The starting design is a 93-residue minibinder that lays its first helix and first strand against a largely helical face of a HEAT repeat domain-containing protein from Chloroflexota. All structures and binding outcomes described here are computed, and none comes from an experiment.

Target sequence: MDSYLGILYELSCGEDERAEEALTHLGVWGPELVAPLRERLHHHEAEIRWWAVRALAEINDERVPDLLVKALADPDQGVRWCAGLALRMHPAAQAIPALLPLLSDADALTRRLAGDALVAIGSPAVPALLELMQAGILPARLEAVRALAHIGDERAIPALFTALDDGSALIEYWASEGLEKMGVGMVFYRPGEA

Starting design: SRLKNLVRWALKLYRSESDSPFEFGRDFRFDGRTATLRIRLSSDEITVYAVDEDGELTELDEEELEAYIREFADDEEDVEEVLEEIEEIAELL

The two are predicted to dock like this:
Amino acid sequence: MDSYLGILYELSCGEDERAEEALTHLGVWGPELVAPLRERLHHHEAEIRWWAVRALAEINDERVPDLLVKALADPDQGVRWCAGLALRMHPAAQAIPALLPLLSDADALTRRLAGDALVAIGSPAVPALLELMQAGILPARLEAVRALAHIGDERAIPALFTALDDGSALIEYWASEGLEKMGVGMVFYRPGEA
Amino acid sequence: SRLKNLVRWALKLYRSESDSPFEFGRDFRFDGRTATLRIRLSSDEITVYAVDEDGELTELDEEELEAYIREFADDEEDVEEVLEEIEEIAELL
Repeated sequence: MDSYLGILYELSCGEDERAEEALTHLGVWGPELVAPLRERLHHHEAEIRWWAVRALAEINDERVPDLLVKALADPDQGVRWCAGLALRMHPAAQAIPALLPLLSDADALTRRLAGDALVAIGSPAVPALLELMQAGILPARLEAVRALAHIGDERAIPALFTALDDGSALIEYWASEGLEKMGVGMVFYRPGEA
Repeated sequence: SRLKNLVRWALKLYRSESDSPFEFGRDFRFDGRTATLRIRLSSDEITVYAVDEDGELTELDEEELEAYIREFADDEEDVEEVLEEIEEIAELL
């Protein structure tokens, strides 16, 4: 694999093992591949779009995050999965508006991957997650509380305390885990605000 | 499959960061019925749970998984597709 045309061919040849091997050869070609991979994000075959997102995730280039955000809107669920996981490697605050609606997706894997991408963004995602935790449907509130628990930002503490009495066992679990991680729930219980 | 390739990649990323298992839900839809599974991937073990309407988990062995899916599936091809997906994921371990 000694040219970028060879890498591009292997990514689209239909054999997963060959495509995986091609990813190990991106090194010297990485930034030069961004433009042709961007074009592949418009390909009619979802498999080719999938590998384009997968390859972009291995490239350290300032253009990559915006391309991954666009891929979150791909009509193919698998491509959206790939974009979500890729954004975990390339956290970018500009992805927050595209990730938040995915926490309400009908597909559980989509919700989980969007949540993990928001965790990777960290503190910038906290205000939006707090809003969703209060106003979202149950699956979205669950992913929001899980994300807030992982981020560990102090601004979530009052909402996590309220969530200890939510009625959903999973929300209560993650609220407890988040407070415990921040050293609040294990020392003593404090109802209310800061 | 795109799911198998995604899970392969996720396992590499998550294991490099922690020892926590990678766990996610899967919904299988059959003519108005939905079988909901939760799949847990630890270091060398796959665990599959049925998820009921209240979110409660029941661990399924291989035979119980097949029987559970048959309650929802339209035909044997549907059952085989679900079992193949779980097998493909398990092969990653």

Along the binder's helix, Leu3, Leu6, Trp9 and Leu13 cover a mostly nonpolar stretch of the target that includes Trp81, Leu85 and Met89. Binder Arg2, Asn5, Tyr14 and Glu17 add polar contacts. On the strand, Phe22 and Phe24 rest against target Arg112 and Leu109, respectively, while Arg26 pairs with target Asp107. Each mutant is made from, and compared with, the working design, meaning the best design so far.

The mutation p.Leu13Trp enlarges a helix residue that lies against target Leu85 and Met89. Predicted binding worsens. The tryptophan retains Met89 but not Leu85, and binder Phe22 and Arg26 lose their contacts with target Arg112 and Asp107. The indole is probably too bulky to settle where leucine does.

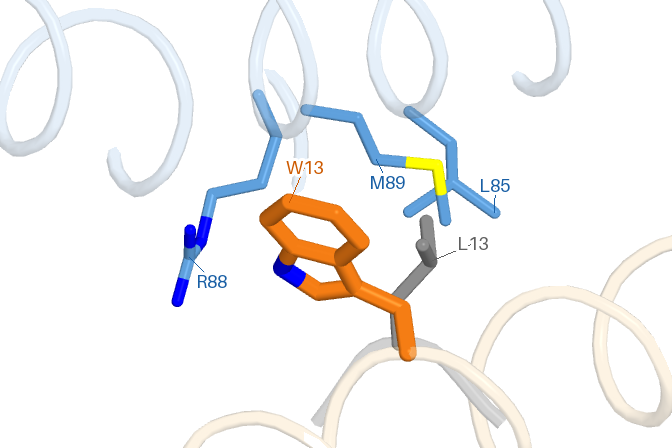
The p.Leu13Trp site with target Leu85, Arg88 and Met89; in the close-ups, the old side chain is gray, the new one orange and target residues blue. Each close-up shows one of several predicted models, with close polar atoms joined by dashes; a bond that most other predictions lack is treated as absent in the text.

In p.Phe22Glu, an acid replaces the strand's aromatic ring next to target Arg112. Judged against the working design, the mutant's predicted hold on the target is much looser. Glutamate only grazes the arginine, and binder Leu6 parts from target Leu109. Although the charges are complementary, no salt bridge forms, and the ring may be needed to support the packing around it.

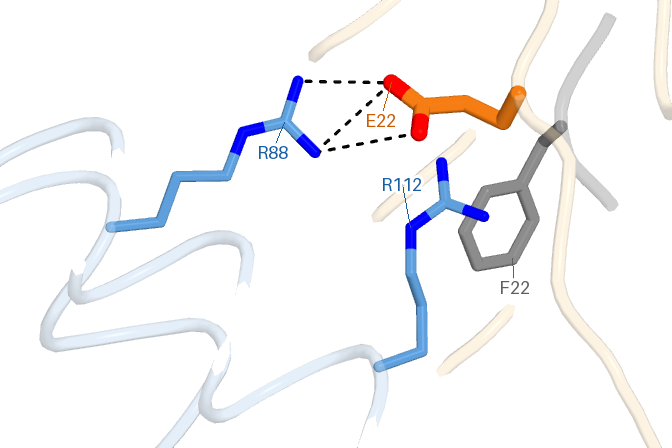
The p.Phe22Glu site with target Arg88 and Arg112.

Further along the strand, p.Phe24Leu alters the residue resting on target Leu109. With this mutation, the binder appears in the model to bind less tightly. Leucine still meets Leu109, but binder Phe22 leaves target Arg112, and binder Asp27 comes near the like-charged target Asp107. A smaller side chain may let the strand shift unfavorably.

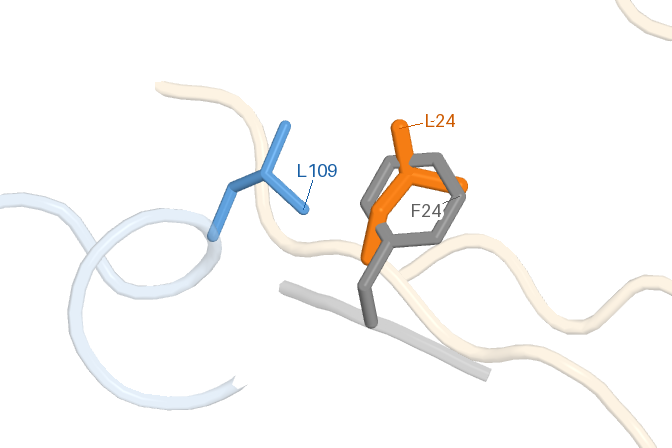
The p.Phe24Leu site with target Leu109.

The mutation p.Phe24Glu puts a charge at the same contact with target Leu109. Computed binding worsens sharply. The mutant cannot be placed reliably on the target, so its contacts are unknown. Pressing a carboxylate against leucine would cost hydration and offer no polar partner in return.

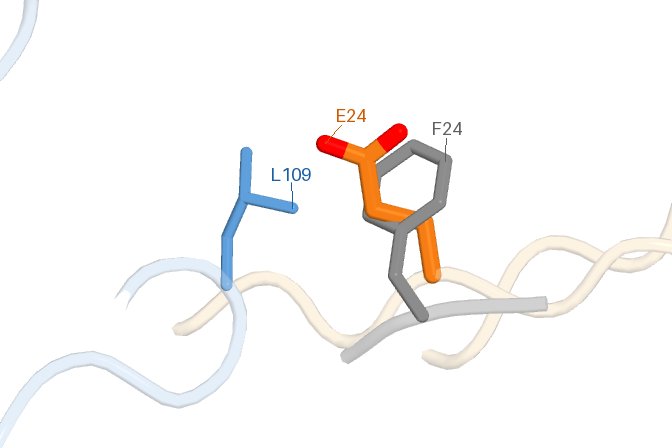
The p.Phe24Glu mutant laid onto the working design's pose, with target Leu109.

Near the start of the helix, p.Arg2Trp replaces a residue that forms salt bridges with target Glu47 and Asp76 and touches Trp50 and Gly78. The mutant's modelled grip is looser than that of the working design. Tryptophan lies against Glu47 and Trp50, but the salt bridges are gone. Aromatic packing seems a poor exchange for positive charge at this acidic patch.

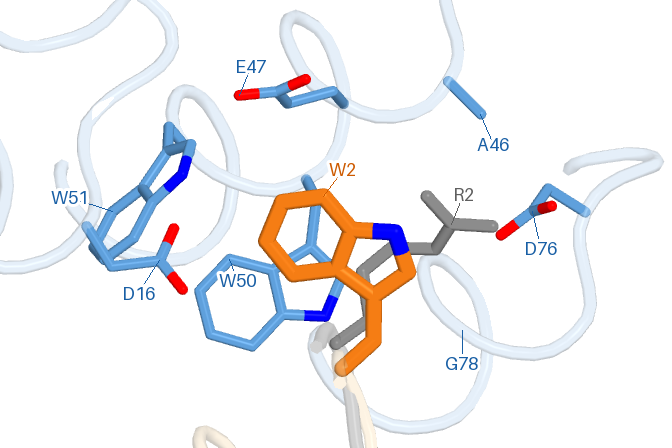
The p.Arg2Trp site with nearby target residues, including Glu47, Trp50, Asp76 and Gly78.

With p.Leu13Val, the side chain on target Leu85 and Met89 becomes shorter. The binder is predicted to bind about as tightly as before. Valine reaches both residues, suggesting that a compact aliphatic group is enough here. The working design keeps leucine.

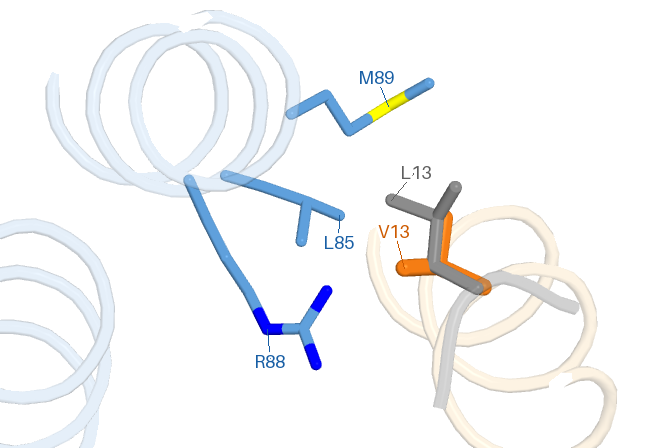
The p.Leu13Val site with target Leu85, Arg88 and Met89.

The mutation p.Leu3Ser places a small polar residue where the helix leans on target Trp81. Predicted binding falls steeply. Serine hardly reaches the indole, and binder Leu6 loses target Leu109. Binder Asp27 gains a hydrogen bond to the backbone of target Ala108 but also approaches the acidic Asp107. Leucine probably both covers Trp81 and helps seat this end of the helix.

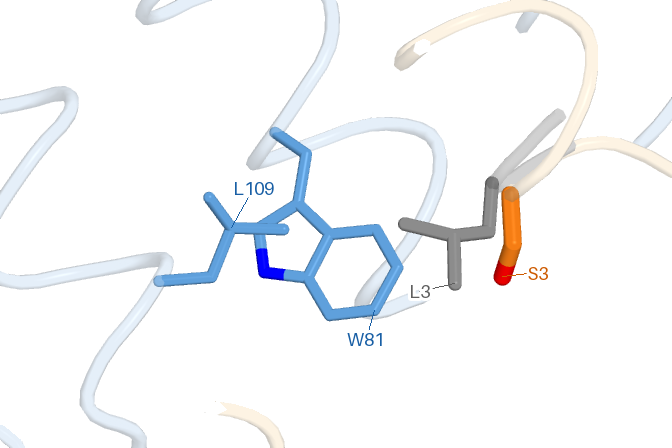
The p.Leu3Ser site with target Trp81 and Leu109.

In p.Trp9Arg, the helix exchanges an indole nestled among target Arg54, Ala57, Cys82, Leu85, Ala86 and Met89 for a flexible cation. Relative to the working design, the computed hold is far weaker. No dependable pose emerges. Arginine would likely bring a charge into a mostly nonpolar pocket, beside the target's own positive Arg54.

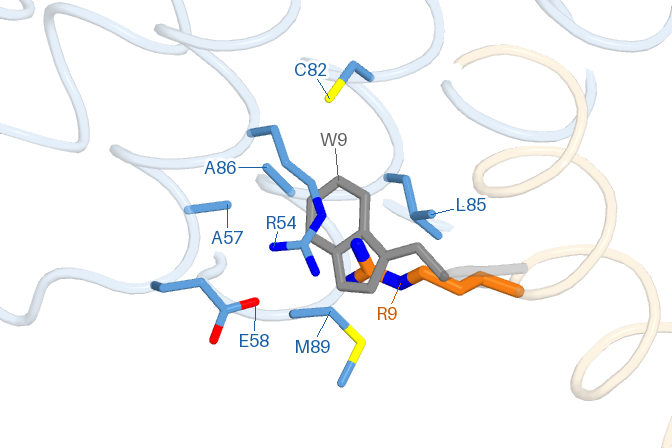
The p.Trp9Arg site with target Arg54, Ala57, Glu58, Cys82, Leu85, Ala86 and Met89.

The mutation p.Trp9Leu offers the same pocket a smaller, nonpolar side chain. The binder is expected to bind much less tightly. Leucine touches only target Arg54 and Leu85. Binder Lys12 ends up near the like-charged Arg54, while binder Phe22 and Arg26 lose their partners. Together with the arginine mutant, this suggests that the pocket needs tryptophan's size and flat shape as well as its hydrophobicity.

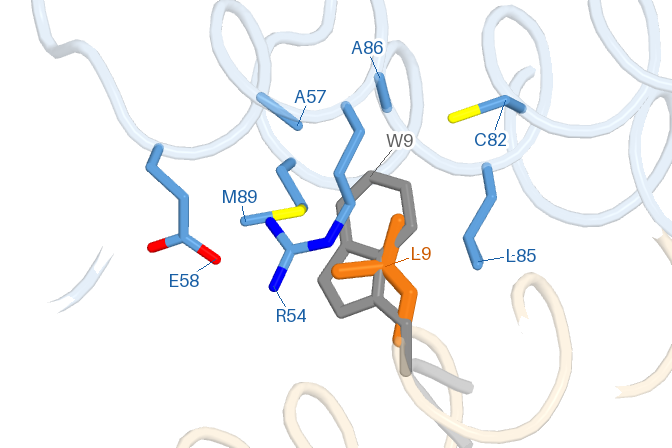
The p.Trp9Leu site with the target pocket, including Arg54, Cys82, Leu85 and Met89.

Later in the helix, p.Glu17Ser changes the residue that forms a salt bridge with target Arg88. Modelled binding holds at about the same level. Serine scarcely contacts the arginine, and binder Phe22 slips from target Arg112. The ion pair may be worth little because water competes for both charges. Glu17 stays in the working design.

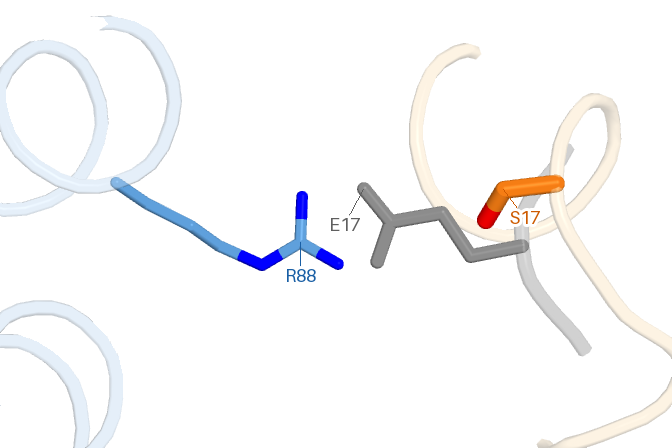
The p.Glu17Ser site with target Arg88.

The mutation p.Leu6Tyr introduces a phenol where leucine sits among target Trp81, Leu85 and Leu109. Against the working design, the predicted hold is much looser. Tyrosine keeps these neighbors and adds target Leu113, while binder Phe22 loses target Arg112. The contacts alone do not explain so large a drop, though the ring may crowd the site or bury an unpaired hydroxyl.

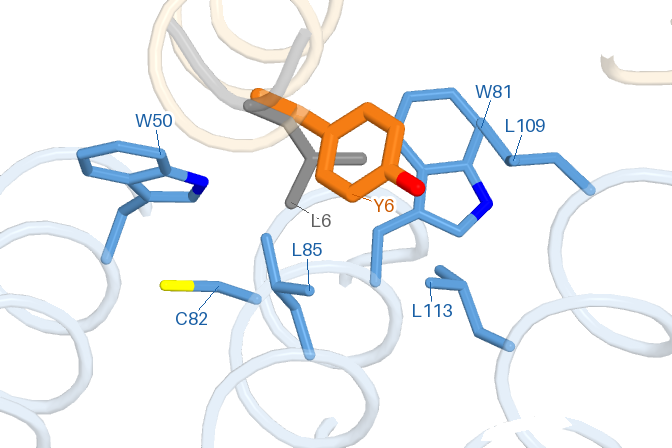
The p.Leu6Tyr site with surrounding target residues, including Trp81, Leu85, Leu109 and Leu113.

In p.Tyr14Lys, lysine replaces a helix residue that lies against target Arg88 and Asp116 and hydrogen-bonds to the latter. The binder appears in the prediction to bind less tightly. Lysine keeps none of these contacts and sits near target Arg112, where repulsion between positive charges is a plausible cost.

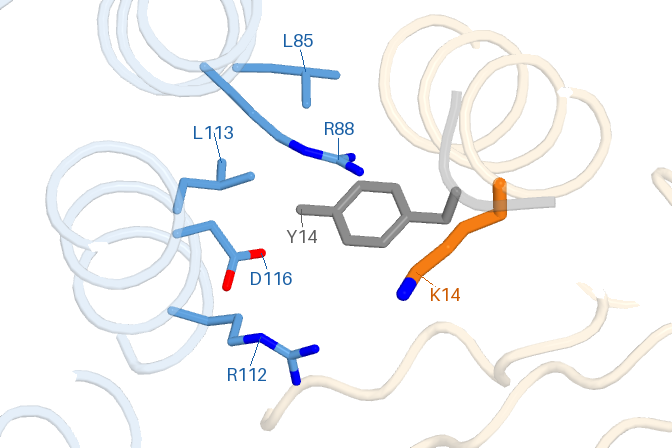
The p.Tyr14Lys site with target Leu85, Arg88, Arg112, Leu113 and Asp116.

The mutation p.Tyr14His puts a smaller, largely neutral ring in place of the same tyrosine beside target Arg88 and Asp116. Predicted binding improves. Histidine has no persistent contact with the target; elsewhere, binder Arg26 now leans on target Trp81, and binder Phe22 leaves target Arg112. These changes do not clearly account for the gain, but they suggest that tyrosine's contacts are dispensable and that lysine's problem is its charge. This mutant becomes the working design.

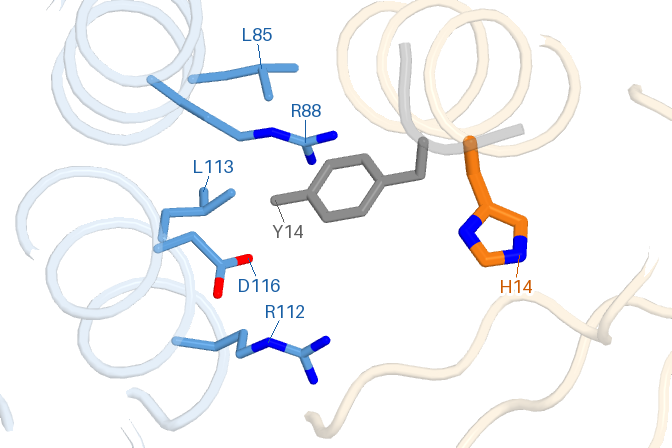
The p.Tyr14His site with target Leu85, Arg88, Arg112, Leu113 and Asp116.

With His14 in place, p.Leu13Val again shortens the residue lying on target Leu85 and Met89. The computed hold is neither appreciably firmer nor looser than that of the working design. This time valine touches only Met89, so reaching Leu85 from here seems not to be essential. Leu13 is retained.

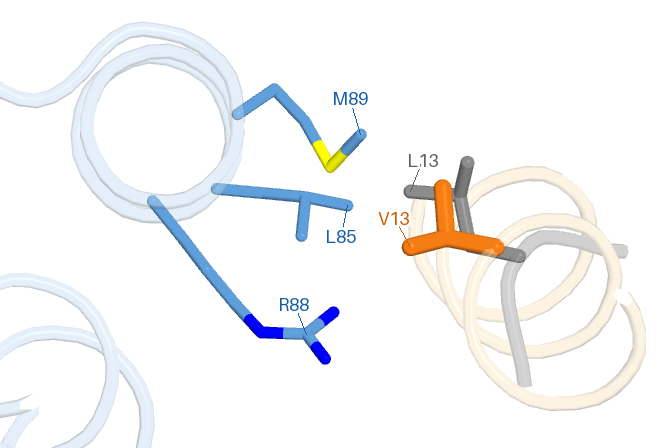
The p.Leu13Val site in the His14 background, with target Leu85, Arg88 and Met89.

The mutation p.Asp27Asn neutralizes a strand residue that, in the working design, hydrogen-bonds to the backbone of target Ala108 and forms a salt bridge with target Arg111. The binder is predicted to bind more tightly. Asparagine gives up the salt bridge, but hydrogen-bonds to the backbones of target Ala106 and Ala108 and fits against Asp107 and Ala108. Its amide can donate hydrogen bonds as well as accept them, and it probably approaches the acidic Asp107 more easily than a carboxylate can. The mutation is carried forward.

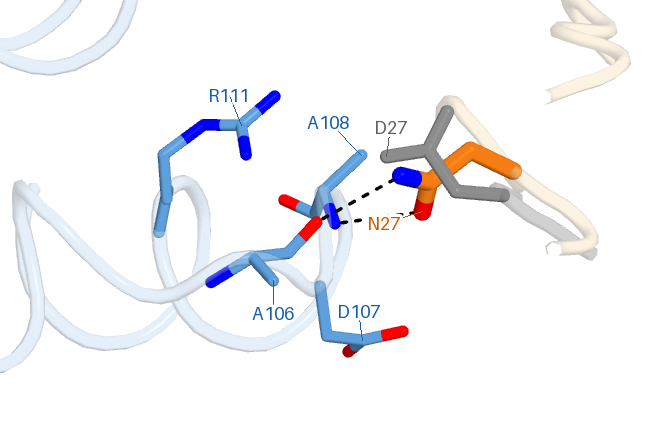
The p.Asp27Asn site with target Ala106, Asp107, Ala108 and Arg111.

The best design overall combines p.Tyr14His and p.Asp27Asn. It is predicted to bind far better than the starting design, and its interface is modelled with confidence. The helix keeps its nonpolar anchors, while binder Arg26, Asn27 and Arg29 engage the target from Ala106 to Ala108.

Final design: SRLKNLVRWALKLHRSESDSPFEFGRNFRFDGRTATLRIRLSSDEITVYAVDEDGELTELDEEELEAYIREFADDEEDVEEVLEEIEEIAELL

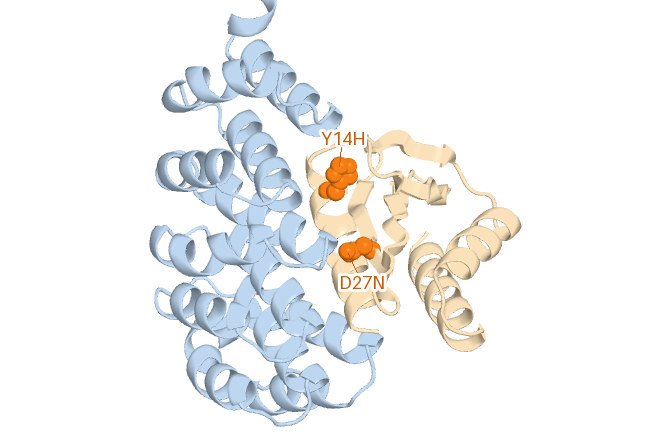
The whole final complex, with the target pale blue, the binder pale orange and the side chains that differ from the start shown as orange spheres.

For this target, the predictions favor a helix with closely fitted nonpolar side chains: tryptophan at binder position 9 in the pocket between target Arg54 and Leu85, leucine at position 3 on target Trp81, and leucine at position 6 among target Trp81, Leu85 and Leu109. Binder position 13 accepts leucine or valine against target Met89. On the strand, phenylalanine is favored at position 24, over target Leu109, and at position 22, even though the latter's contact with target Arg112 does not persist. Around this core, the models prefer arginine at binder position 2 near target Asp76, histidine at position 14, and a neutral amide at position 27 beside the target's Ala106 and Asp107 loop. The salt bridge from binder position 17 appears optional.

The predictions argue against shrinking binder positions 3, 9 or 24, placing bulky rings at 6 or 13, and introducing charge at 9, 22 or 24. They also disfavor removing the positive charge at position 2 or adding one at position 14, near target Arg112.